The target is the regulatory protein VirG from Pseudomonadota: MSQTPHIFIVDDEAPAREMVGDYLKMHGFGVTLCDGGKSLRKEIETSVPDLVVLDLNMPEEDGLSIIRDLKSKINVPVIMLTATASPIDRVVGLELGADDYVAKPCELRELMARIRSVLRRAGPAKAAAPEPAAAKAEKEQLVRFGTKWLDLEAQALRDDEGNEHPLTASEFGLLKVFAANPKRVLSRERLLELANARDAEAFDRAVDLRIMRIRRKIEFDPTKPSVIRTIRGGGYLFSPTGDKA

The starting design is a 75-residue minibinder: SKYNGRPMTYEDLLEEVKQLKKEAKEKSTALLKEYMDSGKVGEKEAYDEYMDKKEALDDDMMYKAMDLLDEYFNQ

The predicted pose of the binder on its target:
Amino acid sequence: MSQTPHIFIVDDEAPAREMVGDYLKMHGFGVTLCDGGKSLRKEIETSVPDLVVLDLNMPEEDGLSIIRDLKSKINVPVIMLTATASPIDRVVGLELGADDYVAKPCELRELMARIRSVLRRAGPAKAAAPEPAAAKAEKEQLVRFGTKWLDLEAQALRDDEGNEHPLTASEFGLLKVFAANPKRVLSRERLLELANARDAEAFDRAVDLRIMRIRRKIEFDPTKPSVIRTIRGGGYLFSPTGDKA
Amino acid sequence: SKYNGRPMTYEDLLEEVKQLKKEAKEKSTALLKEYMDSGKVGEKEAYDEYMDKKEALDDDMMYKAMDLLDEYFNQ
């Protein structure tokens, strides 16, 4: 009972909804099927899921509206099902509080892996990962990142005027990894692994959003990044002053 | 400001997102048509140039979406 995660599947297309539901049941999940926002809200009155899988493209109610509503009322993890060519929905959904996404058409093995990854993150935090900082022989206190300096002690960025610009723990973790690996191409998986993420798989889809937020803070022109460059098929490359790779 | 000083509502945000998605689709379609009409479909250099432009378009649209969300959350 306590070890059987309960998943709500919200999709207006019955064949897709049932196929996902059957697959998850086969793999040890409890499942409730909802055909839209109204049925979802009704089911939540009588039970609270461990996770919701939510199709964004539904005719009666936009899935983005449902994400905000769910997050404001119950703190439940959400995985979006999104169209492959919808980078805007990815950004908006993640910013509104979705925890992950899967592109349609939905590969069921990928969806199950992401459900398990998100559920691991949503559980009570275990004892924090071992202190990440210990291994280096000596750290520079400030590391150049384009228009800013990373202050490793303060875990923040500084501009040339001395102003401090705060970083989230996740942003700092990624910058710290880049600082230790200048001019090396790092895959998304490698970045998460080196950042001491508790579950590297759980964060890989959100890395791009974090990189975009970081670029706004450090790039001379975020629309033409030169400090943290995207390498097609490879990941990201850090050049402290924006030099060519 | 488009909202004349009043806060953007959530419904305003969703409408702006819808318009941005329409713009993205129109620009993506136009970019693909430019490539398909080039007479160079299948050539590595032409495909790489198209993909570079597509990635830049996607980034531009994603930053615009982030701007909308920042405006909504920071008002």

The site on VirG is mostly helical. Its nonpolar surface includes L64, P87, I88, V91, V92, L96, L209 and M212, among the charged R68, D89, E95, R213 and R216, with a loop from P222 to P225 alongside. The binder meets it with two helices. Every structure and every verdict on binding here comes from computation, and none from experiment.

Binder M62, on the second helix, rests against target P87, V91 and M212. What does M62F do?

Prediction: The candidate ranks lower, and the start remains the running best. It cannot be placed reliably on the target, so its contacts are unknown. A rigid ring may fit here less well than flexible methionine.

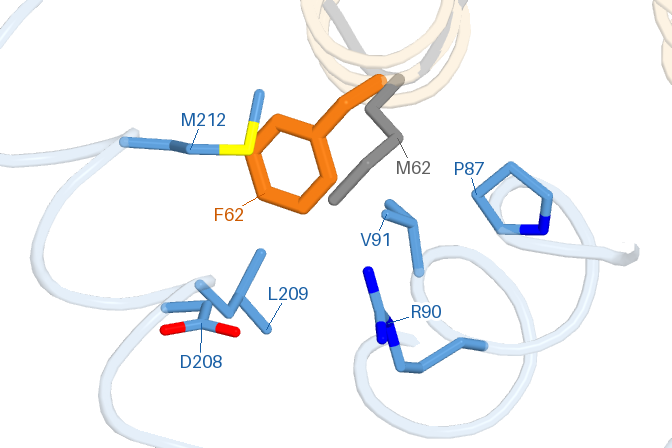
M62F is overlaid on the earlier design's pose, with the old side chain gray, the new one orange, and target P87, R90, V91, D208, L209 and M212 blue. These views use one predicted model apiece and draw its polar contacts as dashes; the discussion ignores those that don't recur across predictions.

On the binder's first helix, Y10 hydrogen-bonds to the backbone of target L64 and lies against S65, R68 and L96. What happens when Y10F removes its hydroxyl?

Prediction: It ranks far higher and becomes the running best. F10 keeps the contacts with target S65, R68 and L96, and binder L14 now reaches target L64. Without a hydroxyl to accommodate, the helix probably settles better onto this patch.

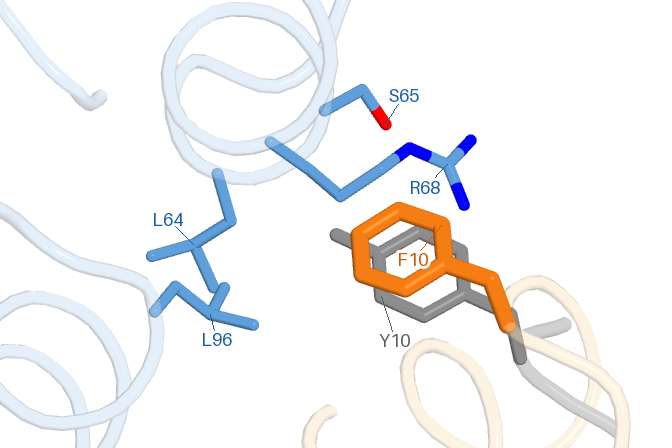
Y10F is shown with target L64, S65, R68 and L96.

Binder L69, on the second helix, touches target V92 and E95. How does L69M compare?

Prediction: Methionine ranks higher and is carried forward. It keeps both contacts and adds target L96, while binder F73 meets target E95. The longer, unbranched chain seems to reach further across the nonpolar surface.

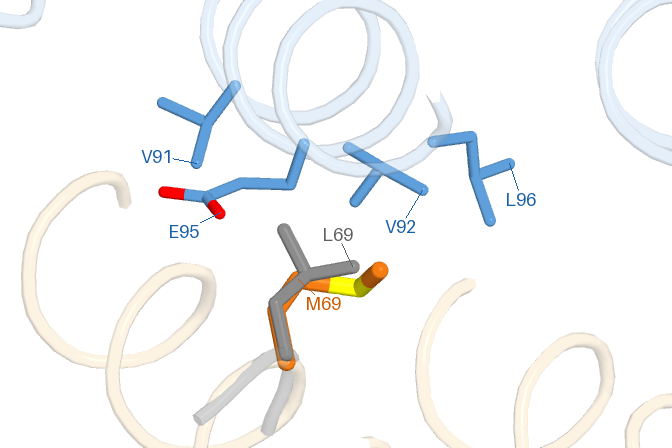
L69M is shown with target V91, V92, E95 and L96.

Binder F10 sits against target S65, R68 and L96. With M69 in place, what does F10Y do?

Prediction: This candidate ranks lower, so F10 stays. Tyrosine hydrogen-bonds to target S65, including its backbone, but leaves L96, and binder L14 loses target L64. The new bonds apparently do not repay the lost nonpolar packing.

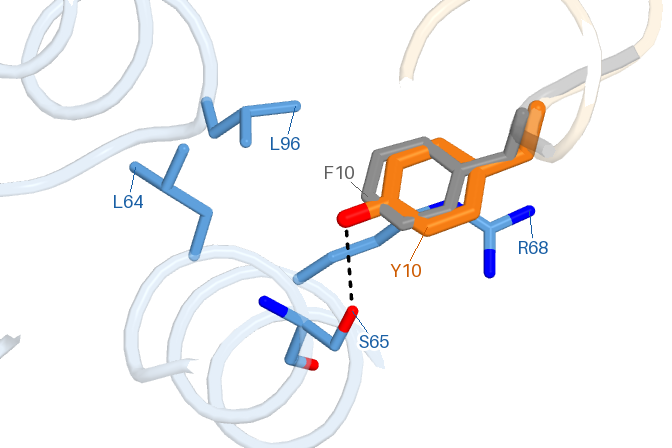
F10Y is shown with target L64, S65, R68 and L96.

Binder D52, on the second helix, only grazes target R232 in the running best. Does D52M matter?

Prediction: The rank is about the same, and D52 stays. Methionine finds no lasting target contact, which suggests that this position offers little to pack against.

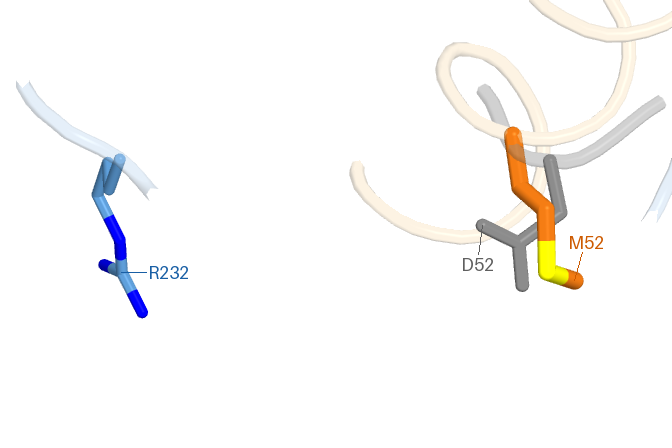
D52M is shown with target R232.

Binder M69 spans target V92, E95 and L96. What comes of putting a ring there with M69Y?

Prediction: Tyrosine ranks lower, and M69 is kept. Y69 hydrogen-bonds to the backbone of target E95 and touches E95 and L96, but gives up V92. Binder F73 also loses target E95. The ring may be too bulky and stiff to follow this surface.

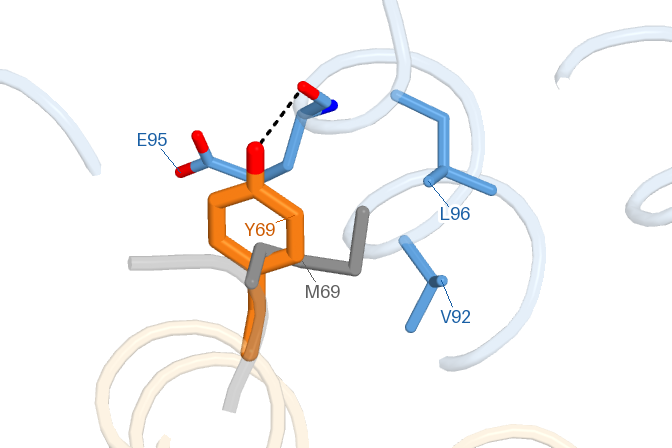
M69Y is shown with target V92, E95 and L96.

Binder A65 lies within the second helix, against target I88 and V91. How does A65P fare?

Prediction: It ranks lower and is set aside. Proline keeps both contacts, binder Y63 gains a hydrogen bond to the backbone of target P222, and binder M66 and D70 engage target R216. However, binder D58 and M61 lose target P87 and I88, respectively. Proline lacks the backbone NH that a helix uses for hydrogen bonding, so it probably distorts this one.

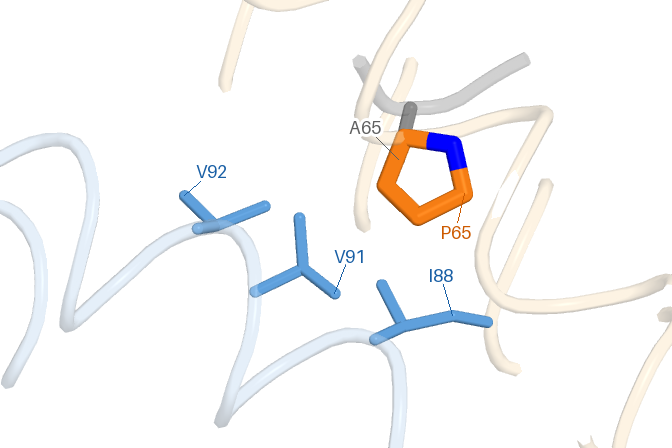
A65P is shown with target I88, V91 and V92.

Binder E55, on the second helix, forms a salt bridge with target R232. What if E55Q removes the charge?

Prediction: The ranking hardly moves, and E55 stays. Glutamine has no stable target partner, so the salt bridge appears to contribute little.

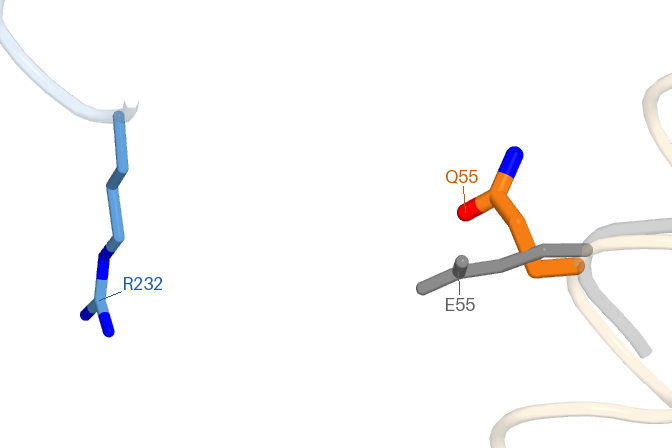
E55Q is shown with target R232.

One turn along, binder D59 touches T223 in the target's loop. What follows from D59N?

Prediction: The candidate ranks higher and is the new running best. N59 keeps the contact and hydrogen-bonds to the backbone of target T223. Binder A56 now meets target K224, although binder D70 comes near the like-charged target E95. The likely benefit is that an amide can donate a hydrogen bond, which a charged carboxylate cannot.

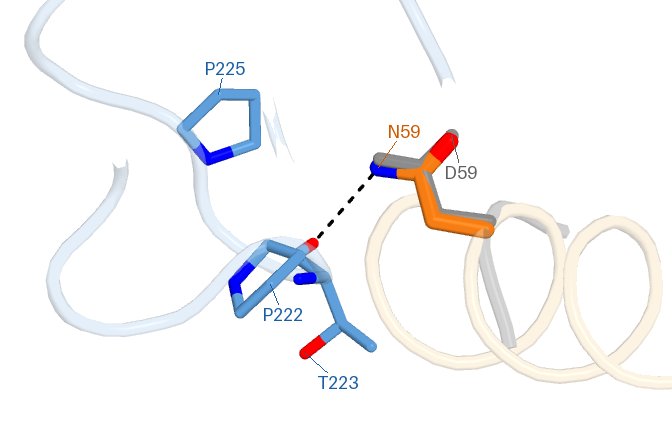
D59N is shown with target P222, T223 and P225.

Binder M61, on the second helix, leans on target I88. How does the smaller, polar side chain of M61N compare?

Prediction: The two rank about level, so M61 remains. Asparagine still touches target I88, suggesting that this contact does not need a long nonpolar chain.

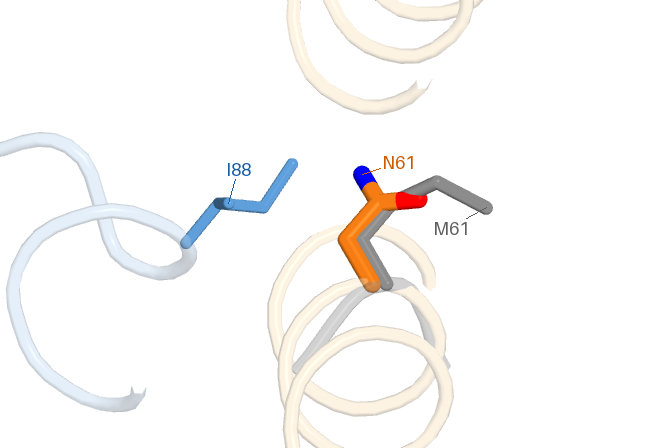
M61N is shown with target I88.

Next door, binder D60 just brushes target T223. What does trimming it with D60A do?

Prediction: Little changes in rank, and the substitution is not kept. Alanine also brushes target T223, while binder L20 loses target I88. Neither the acid nor that contact seems to count for much.

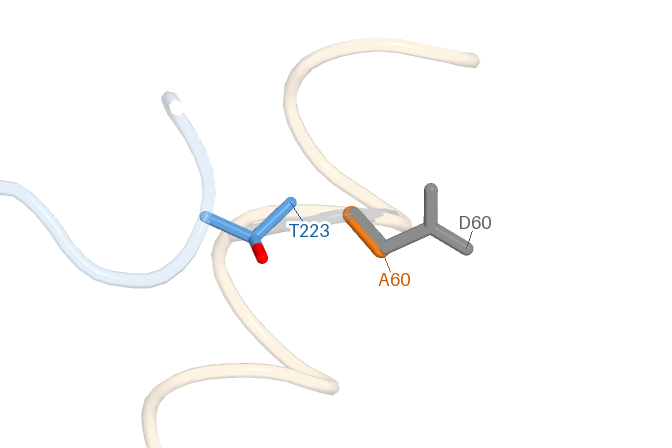
D60A is shown with target T223.

In the running best, binder L20 meets target I88 from the first helix. Where does L20M place?

Prediction: It places about even, leaving L20 as it is. Methionine only skims target I88, so close packing from this position appears dispensable.

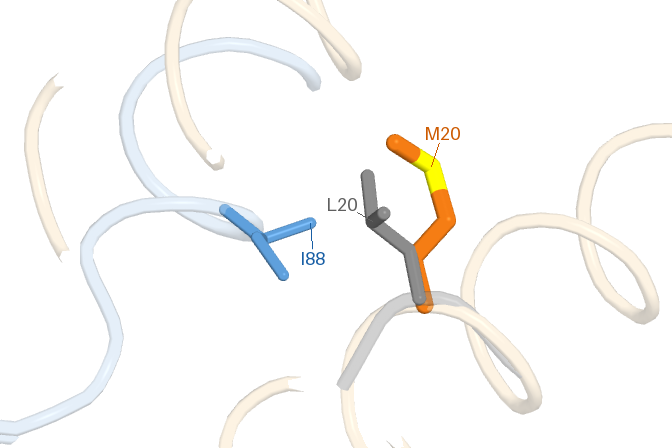
L20M is shown with target I88.

With N59 present, binder E55 makes only a glancing contact with target T223. What does E55Q do in this setting?

Prediction: The rank is essentially unchanged, and E55 stays. Glutamine is just as marginal against target T223, probably too peripheral for charge to matter.

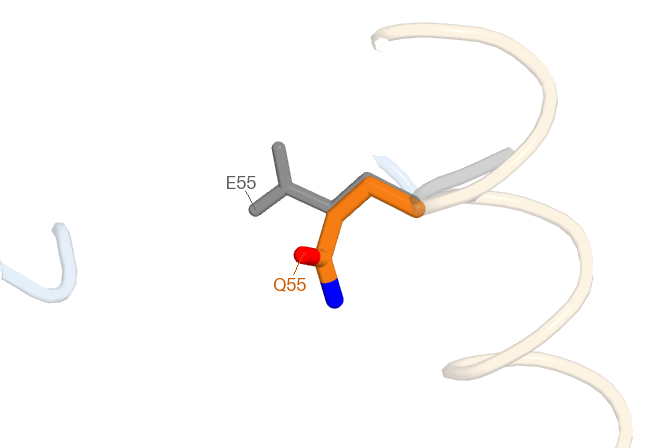
E55Q is shown with no target residue near enough to draw.

Binder D60 lies at the fringe of target T223. What if D60E lengthens the acid?

Prediction: This ranks alongside the running best and is not adopted. The contact stays faint. With aspartate, alanine and glutamate all comparable, the position looks tolerant.

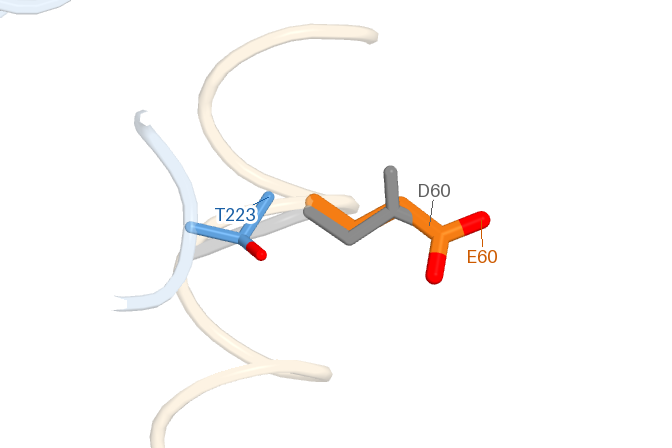
D60E is shown with target T223.

Binder K54, on the second helix, has no persistent contact with the target. Does K54H change anything?

Prediction: There is no clear shift in rank, and K54 remains. Histidine finds no partner either, as would be expected away from the interface.

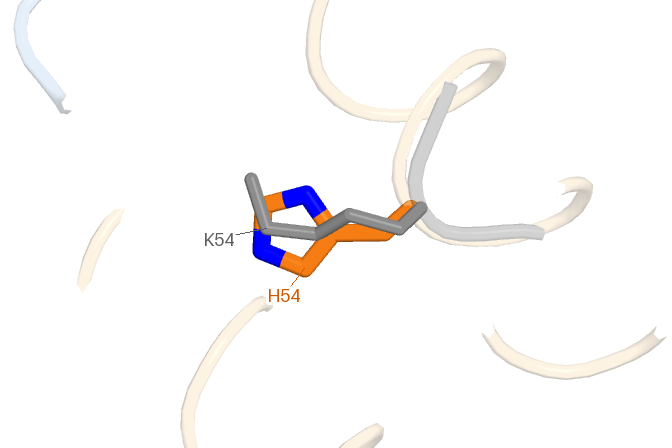
K54H is shown with no target residue near enough to draw.

Binder M69 still covers target V92, E95 and L96. How does M69Y fare alongside N59?

Prediction: It ranks lower, so methionine stays. Tyrosine again bonds to the backbone of target E95 and touches E95 and L96, but loses V92, and binder F73 parts from target E95. The repeat supports the idea that fit matters more here than an added hydrogen bond.

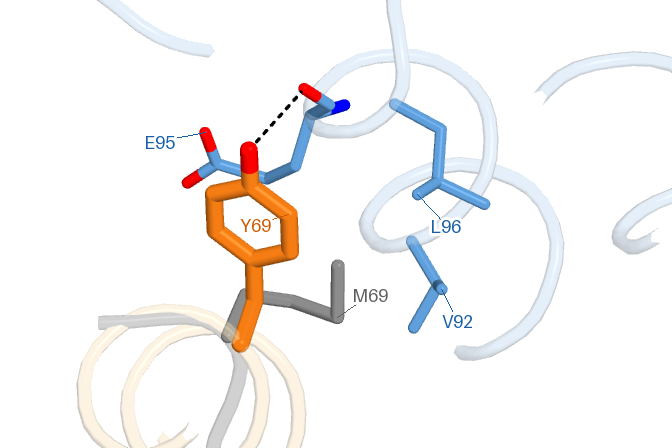
M69Y is shown with target V92, E95 and L96.

Binder D70, on the second helix, pairs with the positive target R213 but sits near the negative E95. What is the effect of D70E?

Prediction: The rank holds roughly steady, and D70 is retained. Glutamate makes no consistent target contact, so losing the attraction may be offset by losing the repulsion.

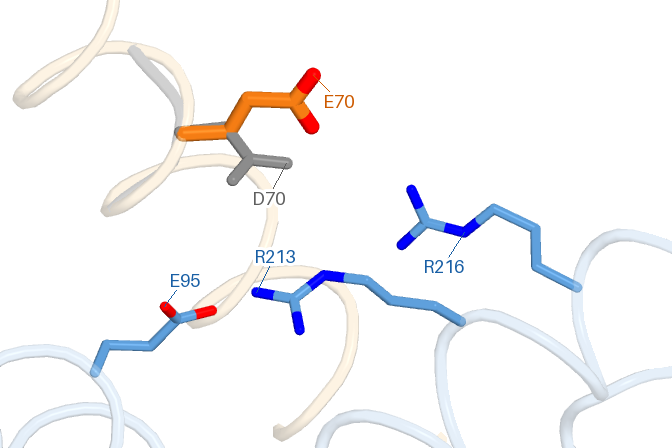
D70E is shown with target E95, R213 and R216.

Binder M62 still nestles against target P87, V91 and M212. What does M62F do now that F10, N59 and M69 are present?

Prediction: Phenylalanine ranks lower, and M62 stays. The ring keeps those partners and adds target L209, while binder N59 gains target M212 and binder M66 gains target V91. These contacts do not explain the drop, though the ring may strain the fit.

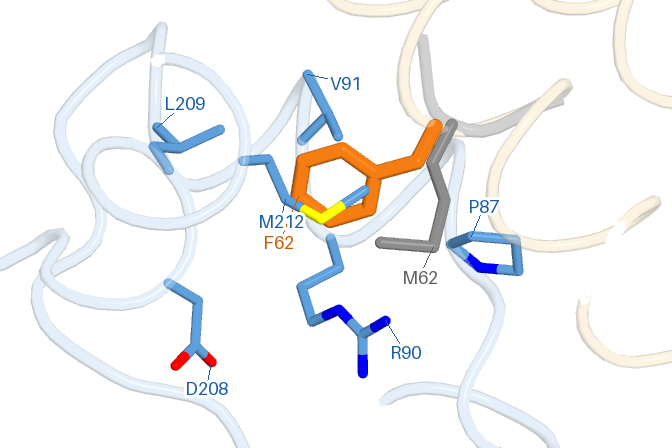
M62F is shown with target P87, R90, V91, D208, L209 and M212.

The best design overall is Y10F+D59N+L69M, which ranks far higher than the start and has a confidently predicted interface: SKYNGRPMTFEDLLEEVKQLKKEAKEKSTALLKEYMDSGKVGEKEAYDEYMDKKEALDNDMMYKAMDLMDEYFNQ

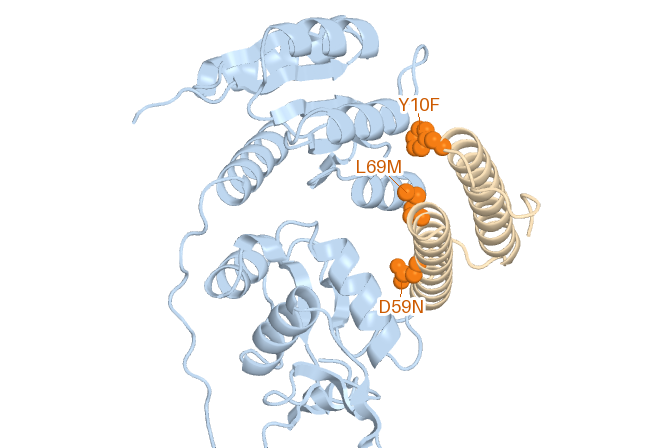
The whole complex is shown with the target pale blue, the binder pale orange, and the side chains of Y10F+D59N+L69M as orange spheres.

What, then, does VirG want from a binder? The predictions favor well-fitted nonpolar side chains: phenylalanine at binder position 10 against target S65, R68 and L96, methionine at 62 against target P87, V91 and M212, and methionine at 69 across target V92, E95 and L96. They also favor asparagine at binder position 59, bonding to the backbone of target T223, and alanine over proline at 65. Salt bridges from binder K21 to target D89 and binder D67 to target R216 accompany this packing, although no candidate tests them.

Binder positions 20, 52, 54, 55, 60, 61 and 70 tolerate the substitutions tried, with no clear gain. The predictions count against proline at 65, phenylalanine at 62, and tyrosine at 10 or 69, where an added hydrogen bond comes with a loss of nonpolar contact.